User: The target is CRISPR-associated exonuclease Cas4: METEAKAGAVHAQAQEGAREPAPPGQEVFVTVSDALEYLFCPRFIFFERCLMIPEHQERRYKVLKGRELHEVREKVNRDYVRKKLKCVRKDVSVYLTSHKHQFKGEVDEVLFLEDGTAAPLDYKFAEFKKTIYRTHKYQAALYGLLISEHFGVEVKKGFICYTRSNNYVAEIDFREKDYVVAKQIVREILRIIQKGYYPDGTRQKARCVDCTYRNICVQR

The starting minibinder has 67 residues: MGMTPEYALAFKALPPERKEVYRQILIDYLRAGPNPSPALQRAYRRMFRYLDAKWRIVAREQRRRAA

Co-folded model of the target and the binder:
């Protein structure tokens, strides 16, 4: 029977990975939005980036609504410098790309502080609930990496403005570990995209109840 | 019935034309939510039966060669 010999030859093409990696011009960039999706459930990356299955229109609406909020803040807050944060100047809506780490994002505000460091200020359409969520922290850390690389300055802090809690500004003091984890998130996303493998999903099963991909996902 | 690590590997190995057909079935099934048509349900199940059969053949070959 020759059927499995051909299937075996297809698997012997795993050894063709030794002949040449993907062409040099195939540079993949992770977005900060990808990182948020990954932190919610790694399988979002697989469905969106590996299978090219777009999310529901409701998630696109959420992204567009968030962009509208950013535009309003840019127009209203461009000249406002937050002296309580020891900010001496800022840039708003800053698009940054790291070719070194293959990721990119738009930073809502880059604050230049009195001590010569810089910090991201990220606006969240959310309430502050006693602590900064892991996703919010690592998003800010990713912005910190982009700022540090682009401007050549140290980033020791991040700030998050929770617009549904009367614009409460929470402060993050970044640890080196936070940057290590942020880089690991980007590397794992790159690995999923480039190898096309189906990762473990979230262990928080409550997230699966209304998951966009529930109908096509095995929840184990 | 849904995507698994094994089925993802089988899917990746498909010819481009079949990948696109199966991708569209996945999109249609996702969009149908709780109410896929009987024809769509049959296409969805047939797709995963095909992926399962392809993976089982590959898995048997790998065990046979490793032994």
């Amino acid at each position: 029977m020759e059927t499995e010999a051909k299937a075996g030859a297809v698997h012997a093409q795993a050894q063709e990975g030794a002949r040449e990696p993907a062409p040099p011009g195939q540079e993949v960039f992770v977005t900060v939005s990808d990182a948020l999706e990954y932190l919610f459930c790694p399988r979002f990356i697989f469905f969106e980036r590996c299978l090219m299955i777009p999310e529901h229109q409701e998630r696109r609406y959420k992204v567009l609504k968030g962009r509208e909020l950013h535009e309003v803040r840019e127009k209203v807050n461009r000249d406002y410098v937050r002296k309580k944060l020891k900010c001496v100047r800022k840039d708003v809506s800053v698009y940054l790309t790291s070719h070194k780490h293959q990721f990119k994002g738009e930073v809502d505000e880059v604050l230049f502080l009195e001590d010569g460091t810089a910090a991201p200020l990220d606006y969240k359409f959310a309430e502050f609930k006693k602590t900064i969520y892991r996703t919010h922290k690592y998003q800010a850390a990713l912005y910190g990496l982009l700022i540090s690389e682009h401007f050549g300055v140290e980033v020791k802090k991040g700030f998050i403005c929770y617009t549904r809690s009367n614009n409460y500004v929470a402060e993050i003091d970044f640890r080196e570990k936070d940057y290590v984890v942020a880089k690991q998130i980007v590397r794992e996303i790159l690995r999923i995209i480039q190898k096309g493998y189906y990762p473990d999903g979230t262990r928080q099963k409550a997230r699966c109840v209304d998951c966009t991909y529930r109908n096509i996902c095995v929840q184990r | 019935m849904g995507m698994t690590p094994e089925y993802a590997l089988a899917f990746k190995a498909l010819p481009p034309e079949r990948k696109e057909v199966y991708r569209q079935i996945l999109i249609d099934y996702l969009r149908a939510g709780p109410n896929p048509s009987p024809a769509l349900q049959r296409a969805y199940r047939r797709m995963f039966r095909y992926l399962d059969a392809k993976w089982r053949i590959v898995a048997r070959e790998q065990r046979r060669r490793a032994a």

Where does it sit?

Model: It covers two stretches of the target. One includes helical F46, F47 and L51 and the loop from M52 to P54. The other, mostly loop, includes K195 to Y198 and T212 to V218. All structures and binding effects here are computed, not measured.

User: How's binding affected by G2R+A8F+L26Y?

Model: The binder's loop residue G2 grazes target I216 and V218. A8, in helix 1, rests on target F46 and Y198, and L26, in helix 2, on target I53 and I216. Predicted binding suffers badly, with no reliable pose, so the start remains the working design. The larger side chains may crowd the interface, but none is tested alone.

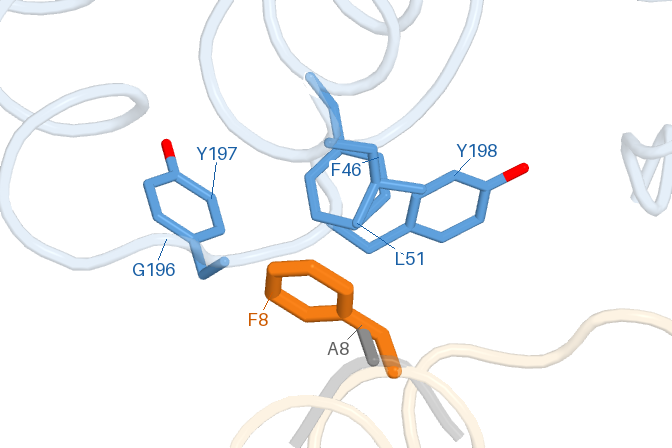
A8F overlaid on the earlier pose near target F46 and Y198, with the old side chain gray, the new one orange and target residues blue. The close-ups each come from a single predicted structure, whose polar contacts are dashed; a bond that most other predictions lack is treated as absent in the text.

User: Tell me whether R23E+I57F+R65K affects binding.

Model: R23, in helix 2, touches target L51 and hydrogen-bonds to the target's M52 backbone. I57 and R65, in helix 3, make no lasting contact. Modelled binding weakens greatly, and the pose becomes uncertain. Losing arginine's hydrogen bond is a plausible cause.

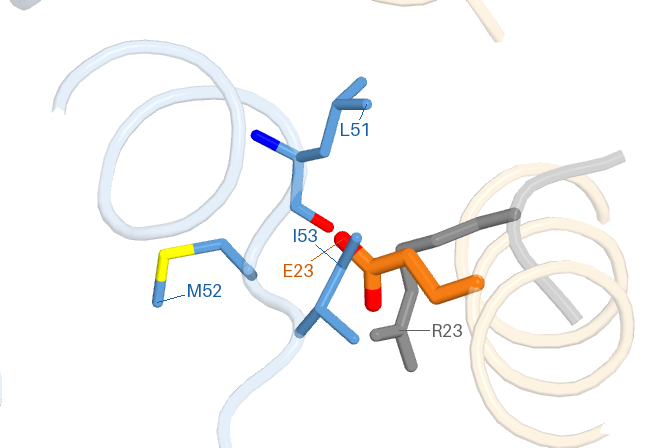
R23E beside target L51, M52 and I53.

User: Does binding rise after Y44I?

Model: Y44, in helix 3, hydrogen-bonds to the backbone of target N215 and leans on I216. Predicted binding stays about flat. Isoleucine only brushes I216, so the tyrosine's contacts seem dispensable here. The working design keeps Y44.

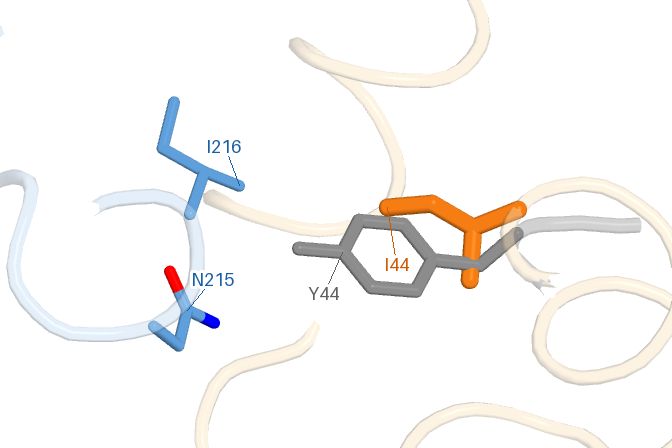
Y44I beside target N215 and I216.

User: Does the L30V mutant gain or lose affinity?

Model: L30, in helix 2, lies against target Y213 and I216. The mutant gains a great deal of predicted affinity and becomes the working design. Valine meets target T212 and I216, while binder I27 picks up target P54 and binder Y29 picks up target I216. The shorter side chain probably lets the helix settle more snugly.

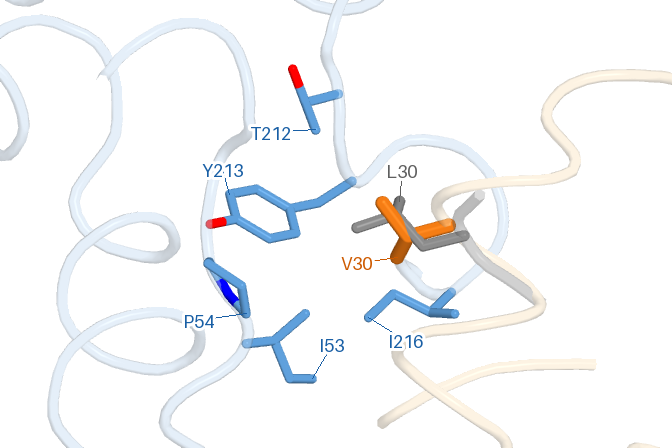
L30V among target P54, T212, Y213 and I216.

User: What's M3F likely to do?

Model: M3, in the opening loop, contacts target F47 and Y198, and its backbone hydrogen-bonds to Y198 and I216. The prediction is little change, so M3 stays. Phenylalanine keeps those contacts and adds target F46 and L51, with no evident benefit.

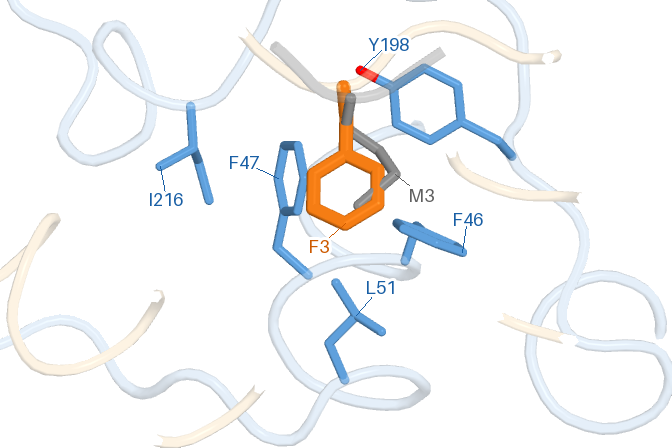
M3F among target F46, F47, L51 and Y198.

User: Describe the change in predicted affinity from M3W+F11W+P34D.

Model: M3 sits as before, F11 in helix 1 touches target L51, and loop residue P34 has no regular partner. Predicted affinity rises, and all three replacements enter the working design. W3 spans target F46, F47, L51, Y198 and I216, keeping the backbone bond to I216 but not to Y198. W11 stays on L51, and D34 forms a salt bridge with target R214.

Binder A8 and K12 gain target Y197 and G196 respectively, while binder T4, P5 and Y29 give up contacts. Broader hydrophobic coverage and the charge pair may both help, but the credit can't be divided.

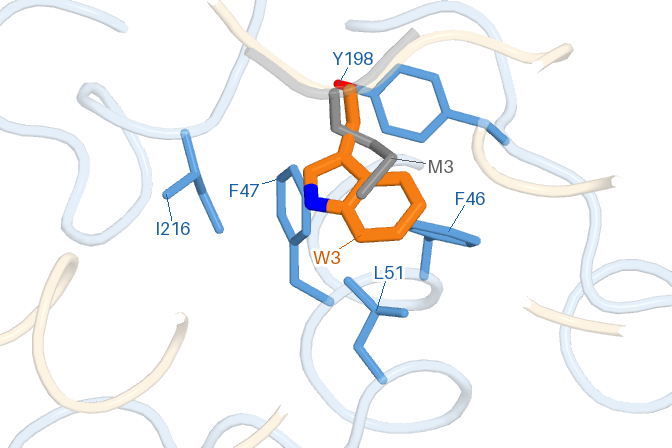
M3W among target F46, F47, L51, Y198 and I216.

User: How's binding affected by W3I+G33H+Y44I?

Model: W3 covers that hydrophobic patch, while Y44 and the backbone of loop residue G33 hydrogen-bond to target N215. The predicted effect is negative. I3 misses target F46, H33 keeps the backbone bond, and I44 loses steady contact. Since Y44I is about neutral in the starting design, suspicion falls more on the other two.

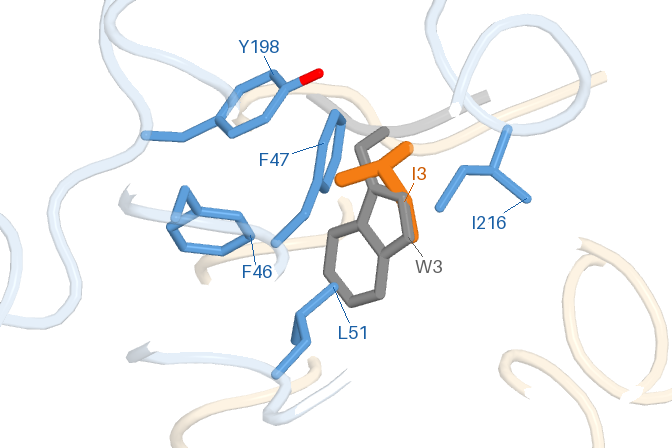
W3I with target F46, F47, L51 and Y198.

User: Does R23D affect how the binder binds?

Model: In the working design, R23 hydrogen-bonds to the backbone of target L51 and lies against M52. Computed binding weakens sharply. Aspartate hardly reaches L51, probably because it is short and cannot donate a hydrogen bond to a backbone carbonyl.

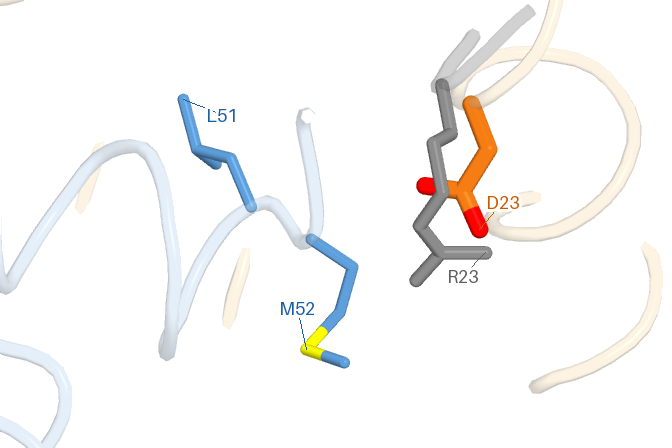
R23D beside target L51 and M52.

User: Determine whether binding rises after W3I+L26W+V30N.

Model: W3 covers the patch around target F47, L26 touches target I53, and V30 nestles against target T212, Y213 and I216. Predicted binding falls steeply, leaving no dependable pose. Reduced coverage at 3, bulk at 26 and polarity at 30 could each contribute.

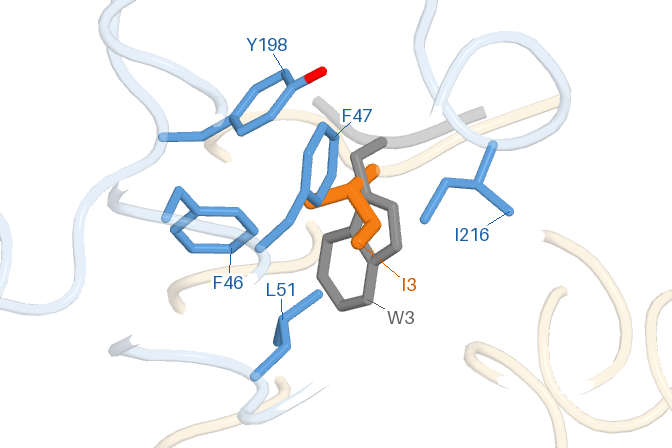
W3I overlaid on the earlier pose near target F46, F47 and Y198.

User: Does W3F+V30A+W55Y gain or lose affinity?

Model: W3 and V30 hold those same contacts, and W55, in helix 3, has no stable target partner. The mutant loses predicted affinity. F3 no longer packs against target I216, although their backbones still pair. A30 retains only I216, and Y55 stays uninvolved. The smaller side chains at 3 and 30 likely underfill their sites.

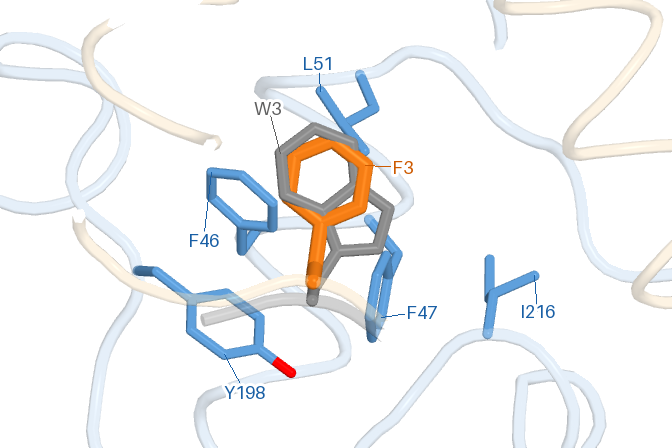
W3F among target F46, F47, Y198 and I216.

User: What's R23Y likely to do to binding?

Model: It removes the arginine that engages target L51 and M52, and is expected to diminish binding greatly. Tyrosine touches target R19 and M52 but lacks the bond to L51, and binder I27 loses target I53. New contacts elsewhere, including a hydrogen bond from binder R31 to target H56, don't compensate. Bulk apparently cannot replace arginine's charge and hydrogen-bonding geometry.

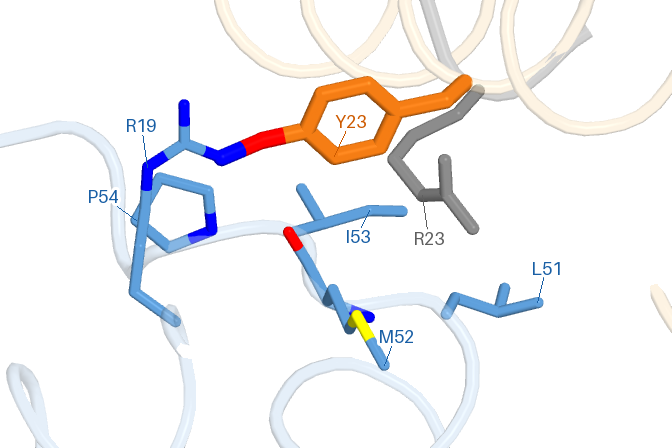
R23Y near target R19, L51, M52 and I53.

User: How does predicted affinity change with K12Y+R23I+V30E?

Model: K12, in helix 1, hydrogen-bonds to the backbone of target K195 and touches G196. R23 holds target L51, and V30 sits by target Y213 and I216. Predicted affinity falls heavily, and no trustworthy pose emerges. Losing arginine may be enough, and a charge in valine's largely nonpolar site could add to the cost.

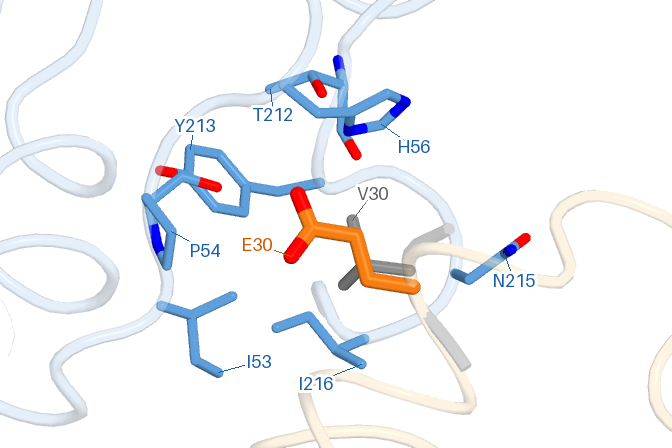
V30E among target I53, T212, Y213 and I216.

User: How's binding affected by R23I+Y29S+V30I?

Model: R23 and V30 sit as just described. Y29, in helix 2, rests on target N215 and hydrogen-bonds to it through its own backbone. The modelled effect is strongly negative, with the binder's placement unresolved. Because R23 is also replaced, this says little about serine at 29 or isoleucine at 30.

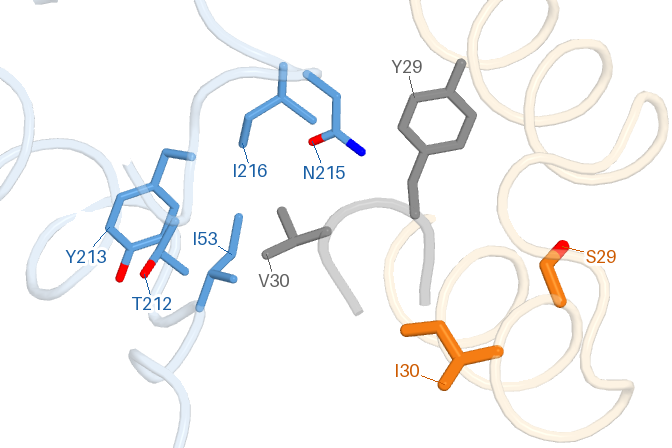
V30I and Y29S overlaid on the earlier pose near target Y213, N215 and I216.

User: Tell me whether W3F+V30A+A53R affects binding.

Model: W3 and V30 both reach target I216 from their respective sites, while binder A53, in helix 3, makes no persistent contact. Predicted binding weakens. F3 loses its packing against I216, A30 loses target T212 and Y213, and R53 finds no partner. Both mutants containing W3F+V30A decline, which points to that pair without separating its members.

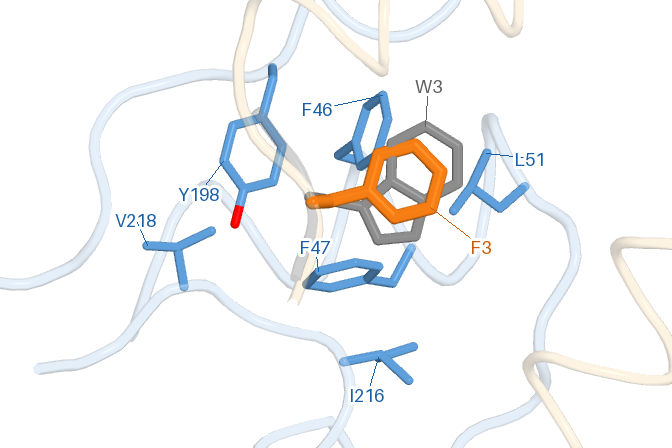
W3F with target F46, F47, Y198, I216 and V218.

User: Does binding rise after W11V?

Model: W11 lies against target L51. Computed binding falls a long way. Valine only skims L51, and binder A8 loses target Y197. A large side chain seems necessary to bridge this gap, which both phenylalanine and tryptophan do.

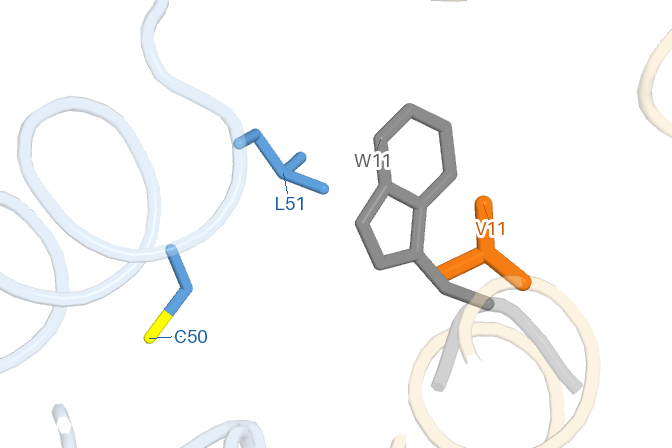
W11V beside target C50 and L51.

User: Does K12I gain or lose affinity?

Model: K12 bonds to the target's K195 backbone and contacts G196. Predicted affinity is essentially unchanged, so K12 stays. Isoleucine loses the bond but still touches G196, and binder P5 regains target Y198. The hydrogen bond may be worth little, or the added packing may offset its loss.

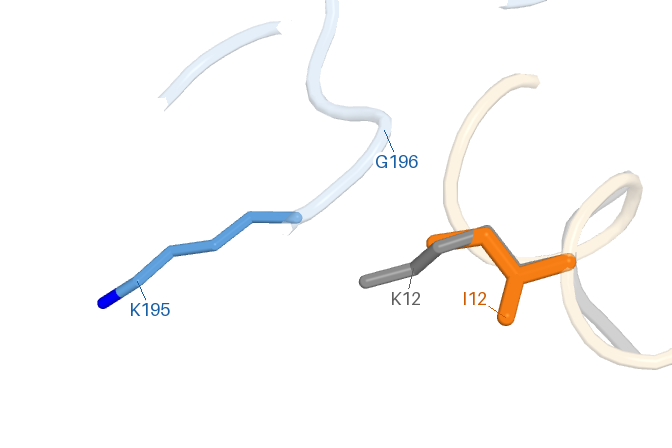
K12I beside target K195 and G196.

User: What's K12Q+L26K+Y29R likely to do?

Model: K12 engages target K195 and G196, L26 meets target I53, and Y29 meets target N215. The mutant is predicted to bind far more weakly, with no credible pose. Position 12 tolerates isoleucine, so the new positive charges in helix 2 are likelier causes, particularly lysine facing hydrophobic I53.

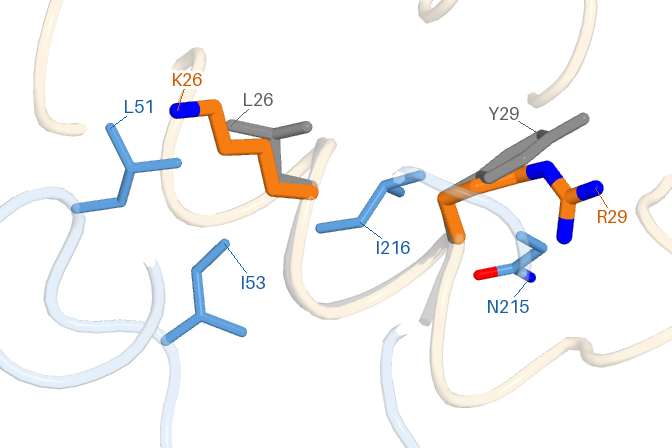
L26K and Y29R overlaid on the earlier pose near target I53, N215 and I216.

User: Which design ranks best overall?

Model: The one carrying M3W+F11W+L30V+P34D, predicted to bind far better than the start and with a confidently modelled interface: MGWTPEYALAWKALPPERKEVYRQILIDYVRAGDNPSPALQRAYRRMFRYLDAKWRIVAREQRRRAA

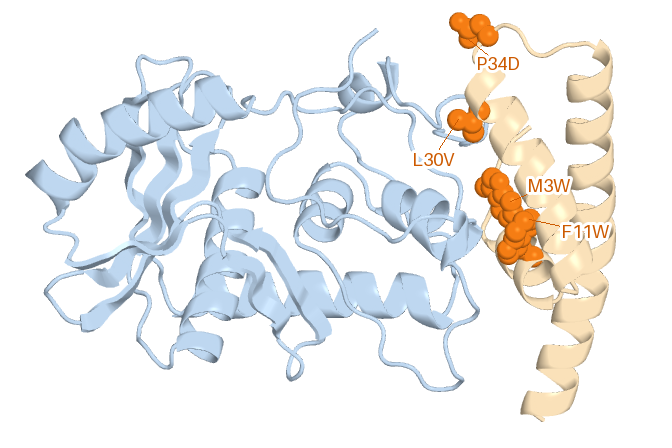
The whole final complex, with the target pale blue, the binder pale orange and side chains that differ from the start as orange spheres.

User: What does this target want from a binder?

Model: The predictions favor well-fitted hydrophobic side chains alongside hydrogen bonds to the target's backbone. Single replacements give the clearest evidence: valine rather than leucine at binder position 30, against target T212, Y213 and I216; arginine at 23, reaching the backbone around target L51 and M52; and a large aromatic at 11, on target L51.

Combined replacements suggest tryptophan at 3, over target F46, F47 and Y198; leucine at 26, on target I53; and aspartate at 34, beside target R214. Binder positions 12 and 44 each tolerate isoleucine.

The predictions argue against replacing R23 or shrinking W11 to valine. More tentatively, they disfavor trimming 3 and 30 together, adding bulk at 8 or 26, and putting polar or charged side chains at 26 or 30.